A binder for this site on glutaredoxin 2, from an unclassified Nocardioides, faced a mixed chemical problem. Exposed aromatic and aliphatic side chains lay beside positively charged arginines and loops with open backbone groups, so one small surface presented both nonpolar and polar chemistry.

The target sequence was: MPLIPPVHHSAGTPATGSQPAAAMRVTVVESEACHFCEDALAALSGFAQDHEFALDVVDIRSQTGQALVQRHRPSLTPLVLVDGEFFSQGRLPRRKFAKLLTARGLDG

The starting design, a helical minibinder of 92 residues, was: QMSPRATYRLAKRILKRVKNDKKFAKKISEERVVRYGHRIERFIHSGLLSPKKKKKFEKLLKYFIKYFNKIDEGGVEGLAETLAGLDEDDDD

The two are predicted to dock like this:
């Protein structure tokens, strides 16, 4: 019986560790042999060169990955969350993500 | 569930259309194109394709990636050049 939801991105620290809490947190749930997952991570690495946000990469087969799939019910990988909320599935929409960075004052 | 051949033909047709028809390219949602690309990727890793067909699918997936990178640069201008080579003679 799941007494505590295994999803913890909206309730706590980023899954990859002690990054500053003031920044936006991006979570990518990836699958094996997934070109769009590799594509999303490359794009996010590019954004991270000029913008401060935390990035957490979660294997879909992990306990955390399965919990996120159960919660968000994506039909495509990668599943991308921002601060624990659904952002996209499938190919990362670059323009939408750039707009989000601007809206949060992170461009620059 | 569509066969690999039917999937390949439909996916290639959508890419050819965005390459050659600016009105269509401006109108179609990126998410719809992503679904075709993802279907191609699923077959590449399915174990169902001969080595020859797998290479064809991989080549087509690379064109989908080129399409997405171009769209991210600010729209549909230059898609014909970006997707040059897509019209190679193969099963359609």
């Amino acid at each position: 019986m799941p007494l505590i939801p295994p999803v913890h991105h909206s309730a706590g620290t980023p899954a990859t560790g002690s990054q500053p809490a003031a920044a936006m947190r991006v979570t990518v749930v990836e699958s094996e042999a997934c070109h769009f997952c590799e594509d999303a991570l490359a794009a996010l690495s590019g954004f991270a060169q000029d913008h401060e946000f935390a990035l957490d990469v979660v294997d879909i087969r992990s306990q955390t990955g399965q919990a996120l799939v159960q919660r968000h019910r994506p039909s495509l990988t990668p599943l991308v969350l921002v601060d624990g909320e659904f952002f996209s599935q499938g190919r990362l929409p670059r323009r939408k993500f750039a707009k989000l960075l601007t809206a949060r004052g992170l461009d620059g | 569930q569509m066969s690999p051949r039917a999937t390949y033909r439909l996916a290639k047709r959508i890419l050819k259309r965005v390459k050659n028809d600016k009105k269509f390219a401006k109108k179609i949602s990126e998410e719809r194109v992503v679904r075709y690309g993802h279907r191609i990727e699923r077959f590449i890793h399915s174990g169902l394709l001969s080595p020859k067909k797998k290479k064809k699918f991989e080549k087509l997936l690379k064109y989908f990636i080129k399409y997405f990178n171009k769209i991210d640069e600010g729209g549909v201008e230059g898609l014909a050049e970006t997707l040059a080579g897509l019209d190679e003679d193969d099963d359609d």

The binder met the target with its third and fourth helices. His38, Leu61 and Phe68 gathered around target Phe36, while Glu41 and His45 lay along the target stretch from Ala33 to His35. Binder Glu30 and Asp72 formed salt bridges with target Arg91, and Asp72 also paired with target Arg94.

All structures were modelled, and every effect on binding was computed from them rather than measured. Each mutant was made from the best design so far, called the baseline, and compared with it.

The first mutant, Arg35Glu in helix 3, left predicted binding about the same. The arginine had only grazed target Ser75, Leu76 and Gln89, and the glutamate found no lasting partner. Indifference to a charge reversal suggested that this position contributed little. The edit was not kept.

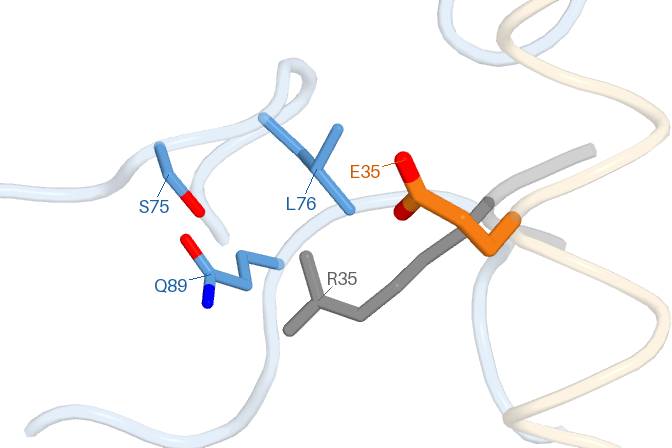
Arg35Glu is shown near target Ser75, Leu76 and Gln89, with the old side chain gray, the new one orange and target residues blue. Dashes in these pictures mark polar contacts in a single prediction; the text follows the consensus of the predictions, so the two can differ.

His38Glu in helix 3, combined with Asn69Gly in helix 4, gave a poorer predicted binder. The histidine had rested against target Phe36 and Leu76, and the asparagine had hydrogen-bonded to target Arg91. The mutant could not be placed reliably on the target. A carboxylate is costly to bury among nonpolar groups, and glycine weakens helices, so either edit could have been responsible.

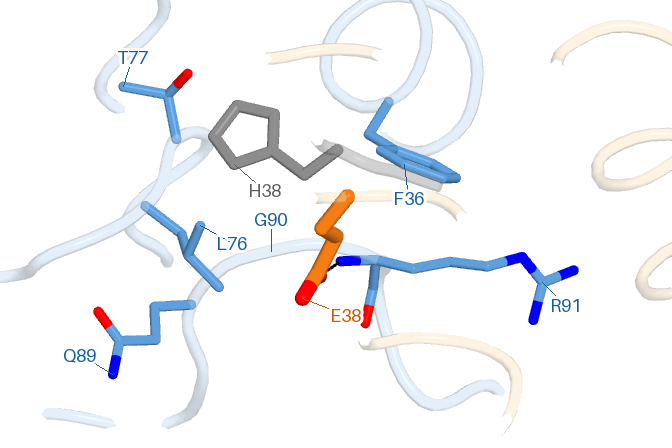
His38Glu is shown with target Phe36, Leu76, Thr77 and Arg91.

Gly37Lys and Glu41Asp, both in helix 3, together underperformed in silico. Gly37 had sat just within reach of target Phe36, while Glu41 had touched target Cys34 and hydrogen-bonded to the backbone of target His35. No convincing bound arrangement emerged. Lysine may have crowded the aromatic ring, but its effect was not separated from that of shortening the acid.

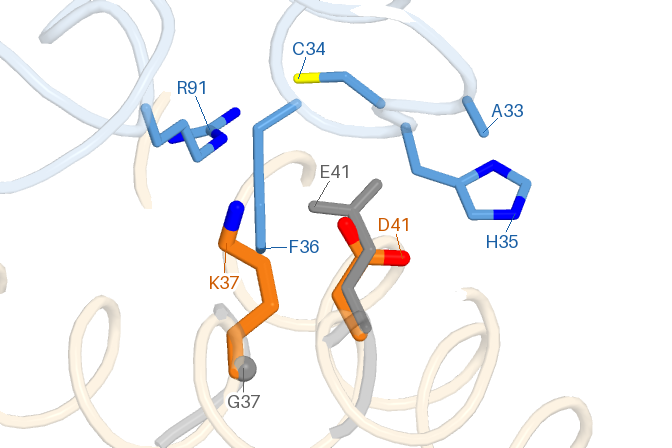
Gly37Lys and Glu41Asp are overlaid on the baseline pose beside target Cys34, His35 and Phe36.

Arg35Gln was predicted to be tolerated, without a gain. Like glutamate before it, the neutral amide gave up the faint contacts with target Ser75, Leu76 and Gln89, again implying that they were dispensable. The starting design remained the baseline.

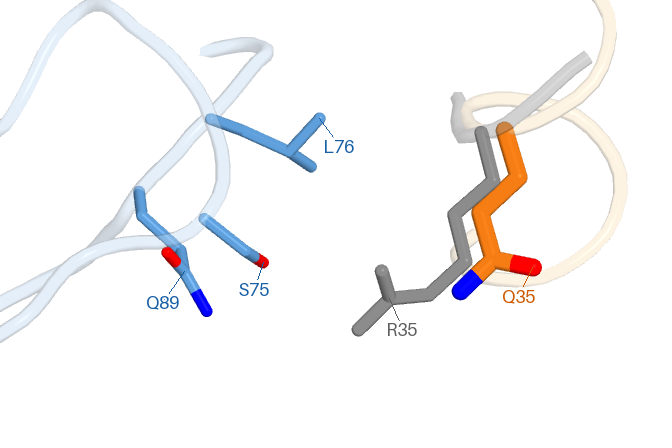
Arg35Gln is shown beside target Ser75, Leu76 and Gln89.

The combination of Val34Glu, Glu41Asp and Leu61Tyr was expected to reduce affinity. Val34 in helix 3 had lain against target Gly90 and Arg91, and Leu61 in helix 4 against target His35 and Phe36. The mutant's position on the target was uncertain. A charge pressed against the loop or an oversized ring at position 61 could have interfered, and the shorter acid again went untested alone.

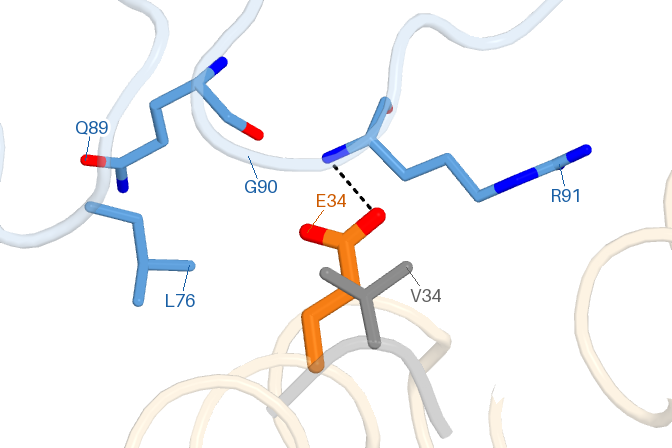
Val34Glu is shown with target Leu76, Gln89, Gly90 and Arg91.

The mutant carrying Glu30Trp, Glu41Asp and Leu61Glu was a far better predicted binder and became the baseline. In helix 3, Trp30 replaced the salt bridge with packing against target Arg91 and Pro93, and Asp41 contacted target Phe36 in place of Cys34 and His35. Glu61 only brushed target Phe36. Elsewhere, binder His38 and Asp72 gained hydrogen bonds to the target backbone at Arg91 and Arg94, respectively, while binder Val34 and His45 lost some packing.

These scattered changes suggested that the helices had settled differently on the target. No single edit could be credited, but Asp41, present in two earlier unsuccessful mutants, was evidently acceptable with other partners.

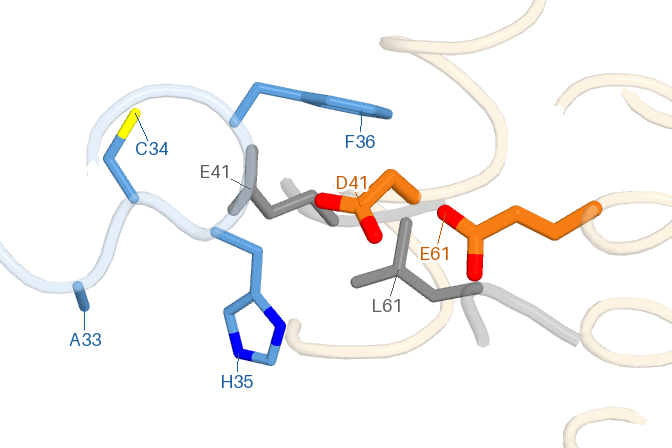
Glu41Asp and Leu61Glu are shown with target Ala33, Cys34, His35 and Phe36.

His38Ile with Ile71Gln was predicted to destabilize the complex severely. His38 had fitted against target Phe36, Leu76 and Gly90 while bonding to the Arg91 backbone, whereas Ile71 in helix 4 had scarcely reached target Arg95. The mutant had no dependable binding mode. Isoleucine offers neither a flat ring nor a side-chain hydrogen bond, which made loss of the histidine the likelier cause.

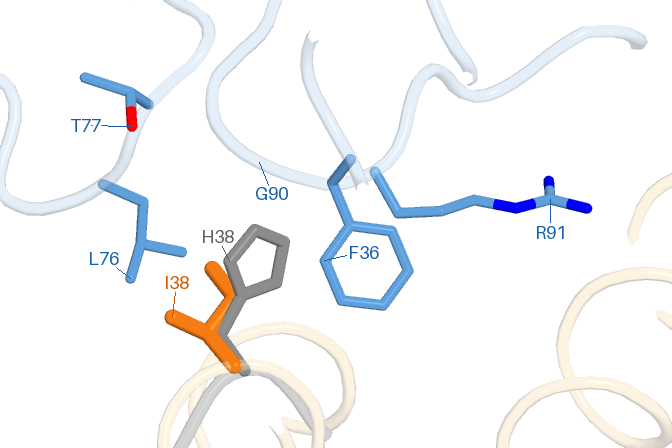
His38Ile is overlaid on the baseline pose among target Phe36, Leu76, Gly90 and Arg91.

Three edits in helix 4, Phe68Val, Asp72Glu and Glu73Lys, produced a much poorer predicted binder. Val68 still touched target Arg91 but no longer reached target Phe36. Glu72 preserved the Arg91 salt bridge, but exchanged the contacts with target Arg94 for a backbone hydrogen bond with target Arg95. Position 73 lost its marginal contact with that arginine. New contacts from binder Val34 and His45 apparently could not offset the losses.

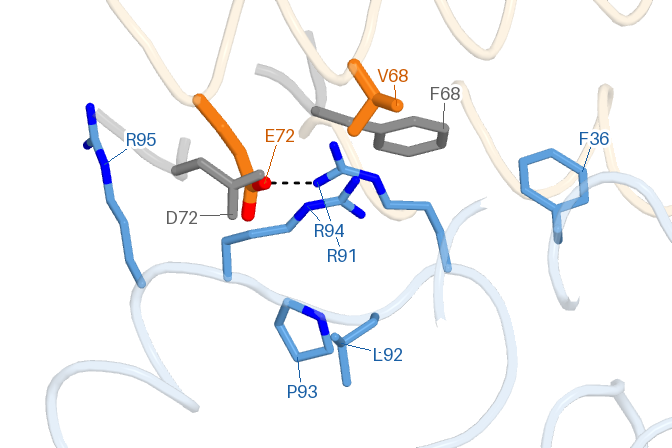
Phe68Val and Asp72Glu are shown with target Phe36, Arg91, Arg94 and Arg95.

On its own, Gly85Asp in helix 5 was predicted to be highly damaging. The glycine had made no persistent contact with the target, and the mutant yielded no trustworthy complex, so contacts did not explain the result. A larger, charged residue may have disturbed the binder's own fold.

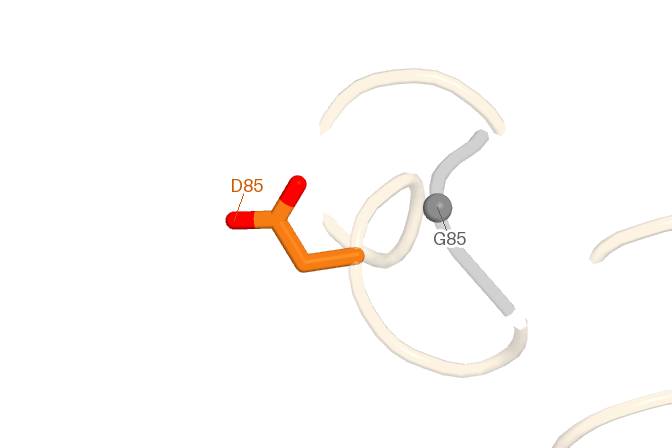
Gly85Asp is shown with no target residue close enough to draw.

A mutant combining Val34Asp, Lys53Leu and Phe68Leu underperformed in silico by a wide margin. Val34 had lightly touched target Leu76 and the Gln89 to Arg91 segment, Phe68 had spanned target Phe36 and Arg91, and Lys53 in helix 4 had lacked a target partner. No reliable placement was found. An acid at position 34 and an aliphatic residue at 68 had each appeared in an earlier setback, making both suspect without proving either harmful.

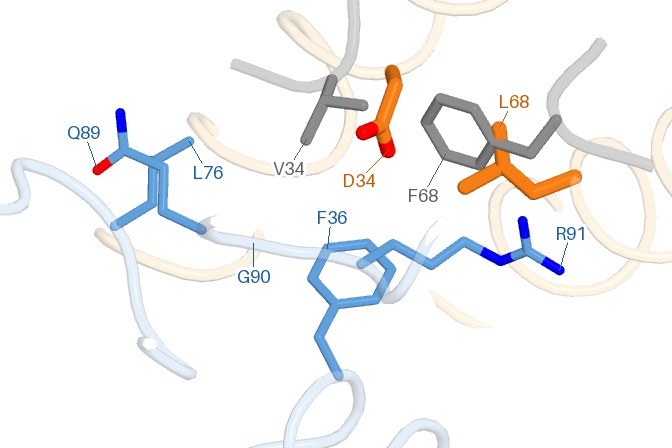
Val34Asp and Phe68Leu are shown with target Phe36, Leu76, Gly90 and Arg91.

Lys54Arg and Ile65Phe, both in helix 4, were expected to enhance affinity greatly, and the pair was carried forward. Ile65 had contacted only target Phe36, but Phe65 extended across target His35, Phe36 and Asp39. Binder Val34 and Arg35 gained packing against target Arg91 and Leu76, respectively. Binder His38 moved its backbone hydrogen bond from target Arg91 to Thr77, and Trp30 left target Pro93. Position 54 had no regular target contact before or after, so the broader ring was the more plausible source of the gain, although it was not tested alone.

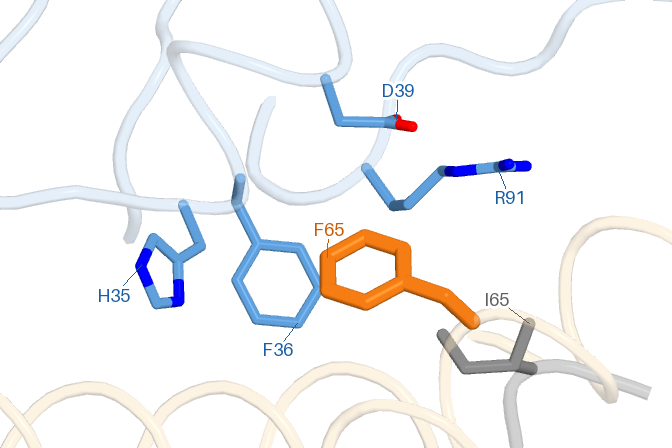
Ile65Phe is shown with target His35, Phe36, Asp39 and Arg91.

Predicted binding was essentially unchanged by Phe68His with Ile71Val, and the baseline stood. His68 lay against target Arg91 and hydrogen-bonded to it but lost target Phe36, which binder Val34 and Glu61 now contacted. Val71 gave up a faint contact with target Arg95. Histidine may have sufficed because it retained a flat ring beside the arginine, in a design that now also contained Phe65.

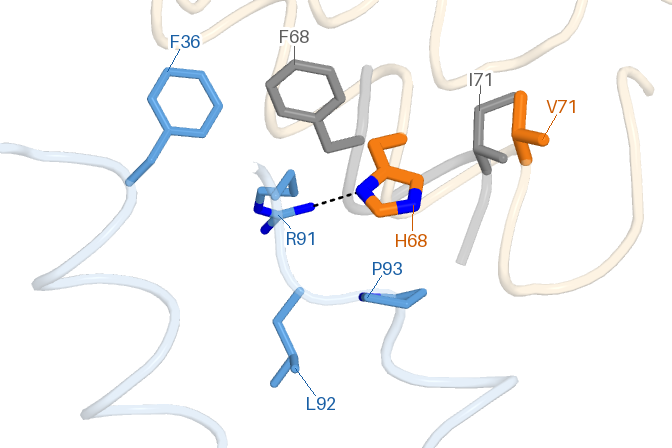
Phe68His and Ile71Val are shown with target Phe36, Arg91, Leu92 and Pro93.

Together, Glu61Ile, Phe65Trp and Asp72Glu were predicted to destabilize the complex strongly. In this baseline Glu61 had hydrogen-bonded to target His35, which an isoleucine side chain could not do. Trp65 kept the partners of Phe65 and added target Arg91. Glu72 lost the salt bridge to target Arg94, though it bonded to that residue's backbone and still paired with Arg91. The lost polar interactions or the bulk of the indole may have outweighed the added packing.

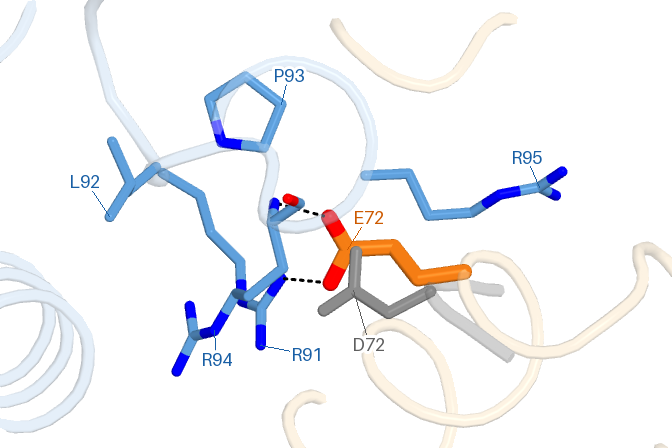
Asp72Glu is shown beside target Arg91, Pro93, Arg94 and Arg95.

The reversion Trp30Glu outperformed the baseline in silico and replaced it. Glutamate restored the salt bridge to target Arg91, where tryptophan had offered only packing, although binder Asn69 lost a hydrogen bond to the same arginine. This isolated edit suggested that charge pairing suited the position better. It also showed that an edit inherited from a successful combination could still be improved upon.

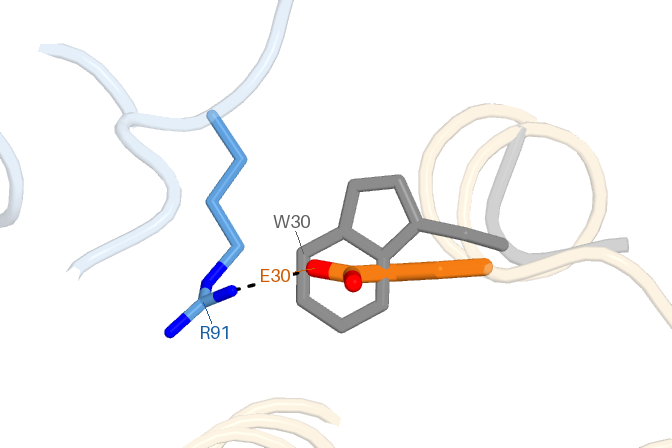
Trp30Glu is shown next to target Arg91.

Lys27Ser in helix 2 was predicted to be neutral and was not adopted. Neither side chain engaged the target consistently, as suited a position outside the interface.

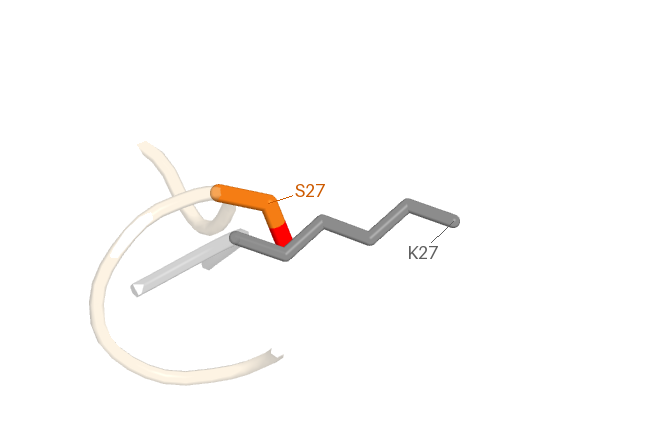
Lys27Ser is shown with no target residue within drawing distance.

With Glu31Leu in helix 3, the design was neither a better nor a poorer predicted binder, and the baseline was retained. Glutamate had skimmed target Gln89, and leucine skimmed both Gln89 and Leu76. The new side chain was probably too peripheral to bury much nonpolar surface.

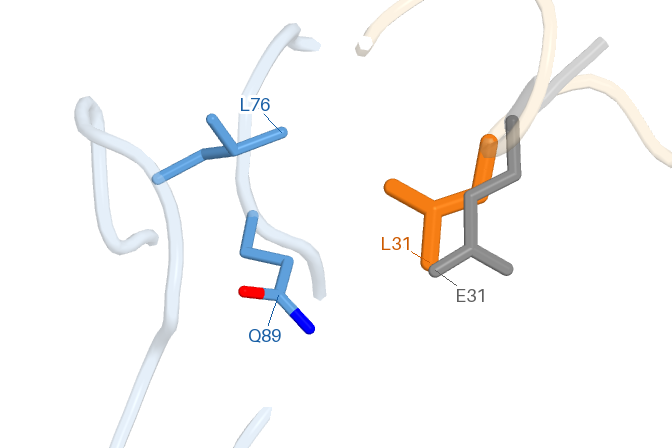
Glu31Leu is shown near target Leu76 and Gln89.

The best design overall was therefore the Trp30Glu revertant, with the sequence: QMSPRATYRLAKRILKRVKNDKKFAKKISEERVVRYGHRIDRFIHSGLLSPKKRKKFEKLEKYFFKYFNKIDEGGVEGLAETLAGLDEDDDD

It differed from the start by Glu41Asp, Lys54Arg, Leu61Glu and Ile65Phe. It was a far better predicted binder than the starting design, and its interface was modelled with confidence.

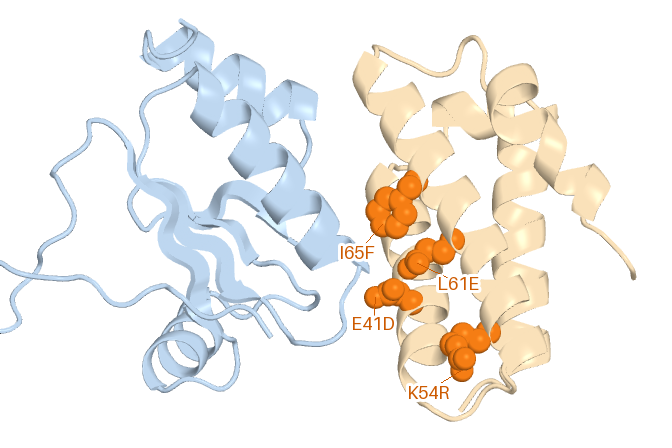
The final complex is shown with the target pale blue, the binder pale orange and the side chains that differ from the start as orange spheres.

Taken together, the predictions favored a binder that surrounded target Phe36 with rings: His38, Phe65 and Phe68, with histidine a tolerated alternative at 68. His38 also hydrogen-bonded to the target backbone at Thr77 and Gly90, while the small, nonpolar Val34 fitted against target Gly90 and Arg91. Around this core, the favored side chains were polar. Binder Asp41, His45 and Glu61 hydrogen-bonded to target His35, Glu30 paired with target Arg91, and the short acid Asp72 bridged target Arg91 and Arg94. Binder positions 27, 31 and 35 accepted the substitutions tried.

The predictions disfavored aspartate in place of binder Gly85 and, less strongly, tryptophan in place of Glu30. On the weaker evidence of combined edits, they also argued against acids at 34, lysine at 37, replacement of His38, tryptophan at 65, aliphatic residues at 68 and a longer acid at 72.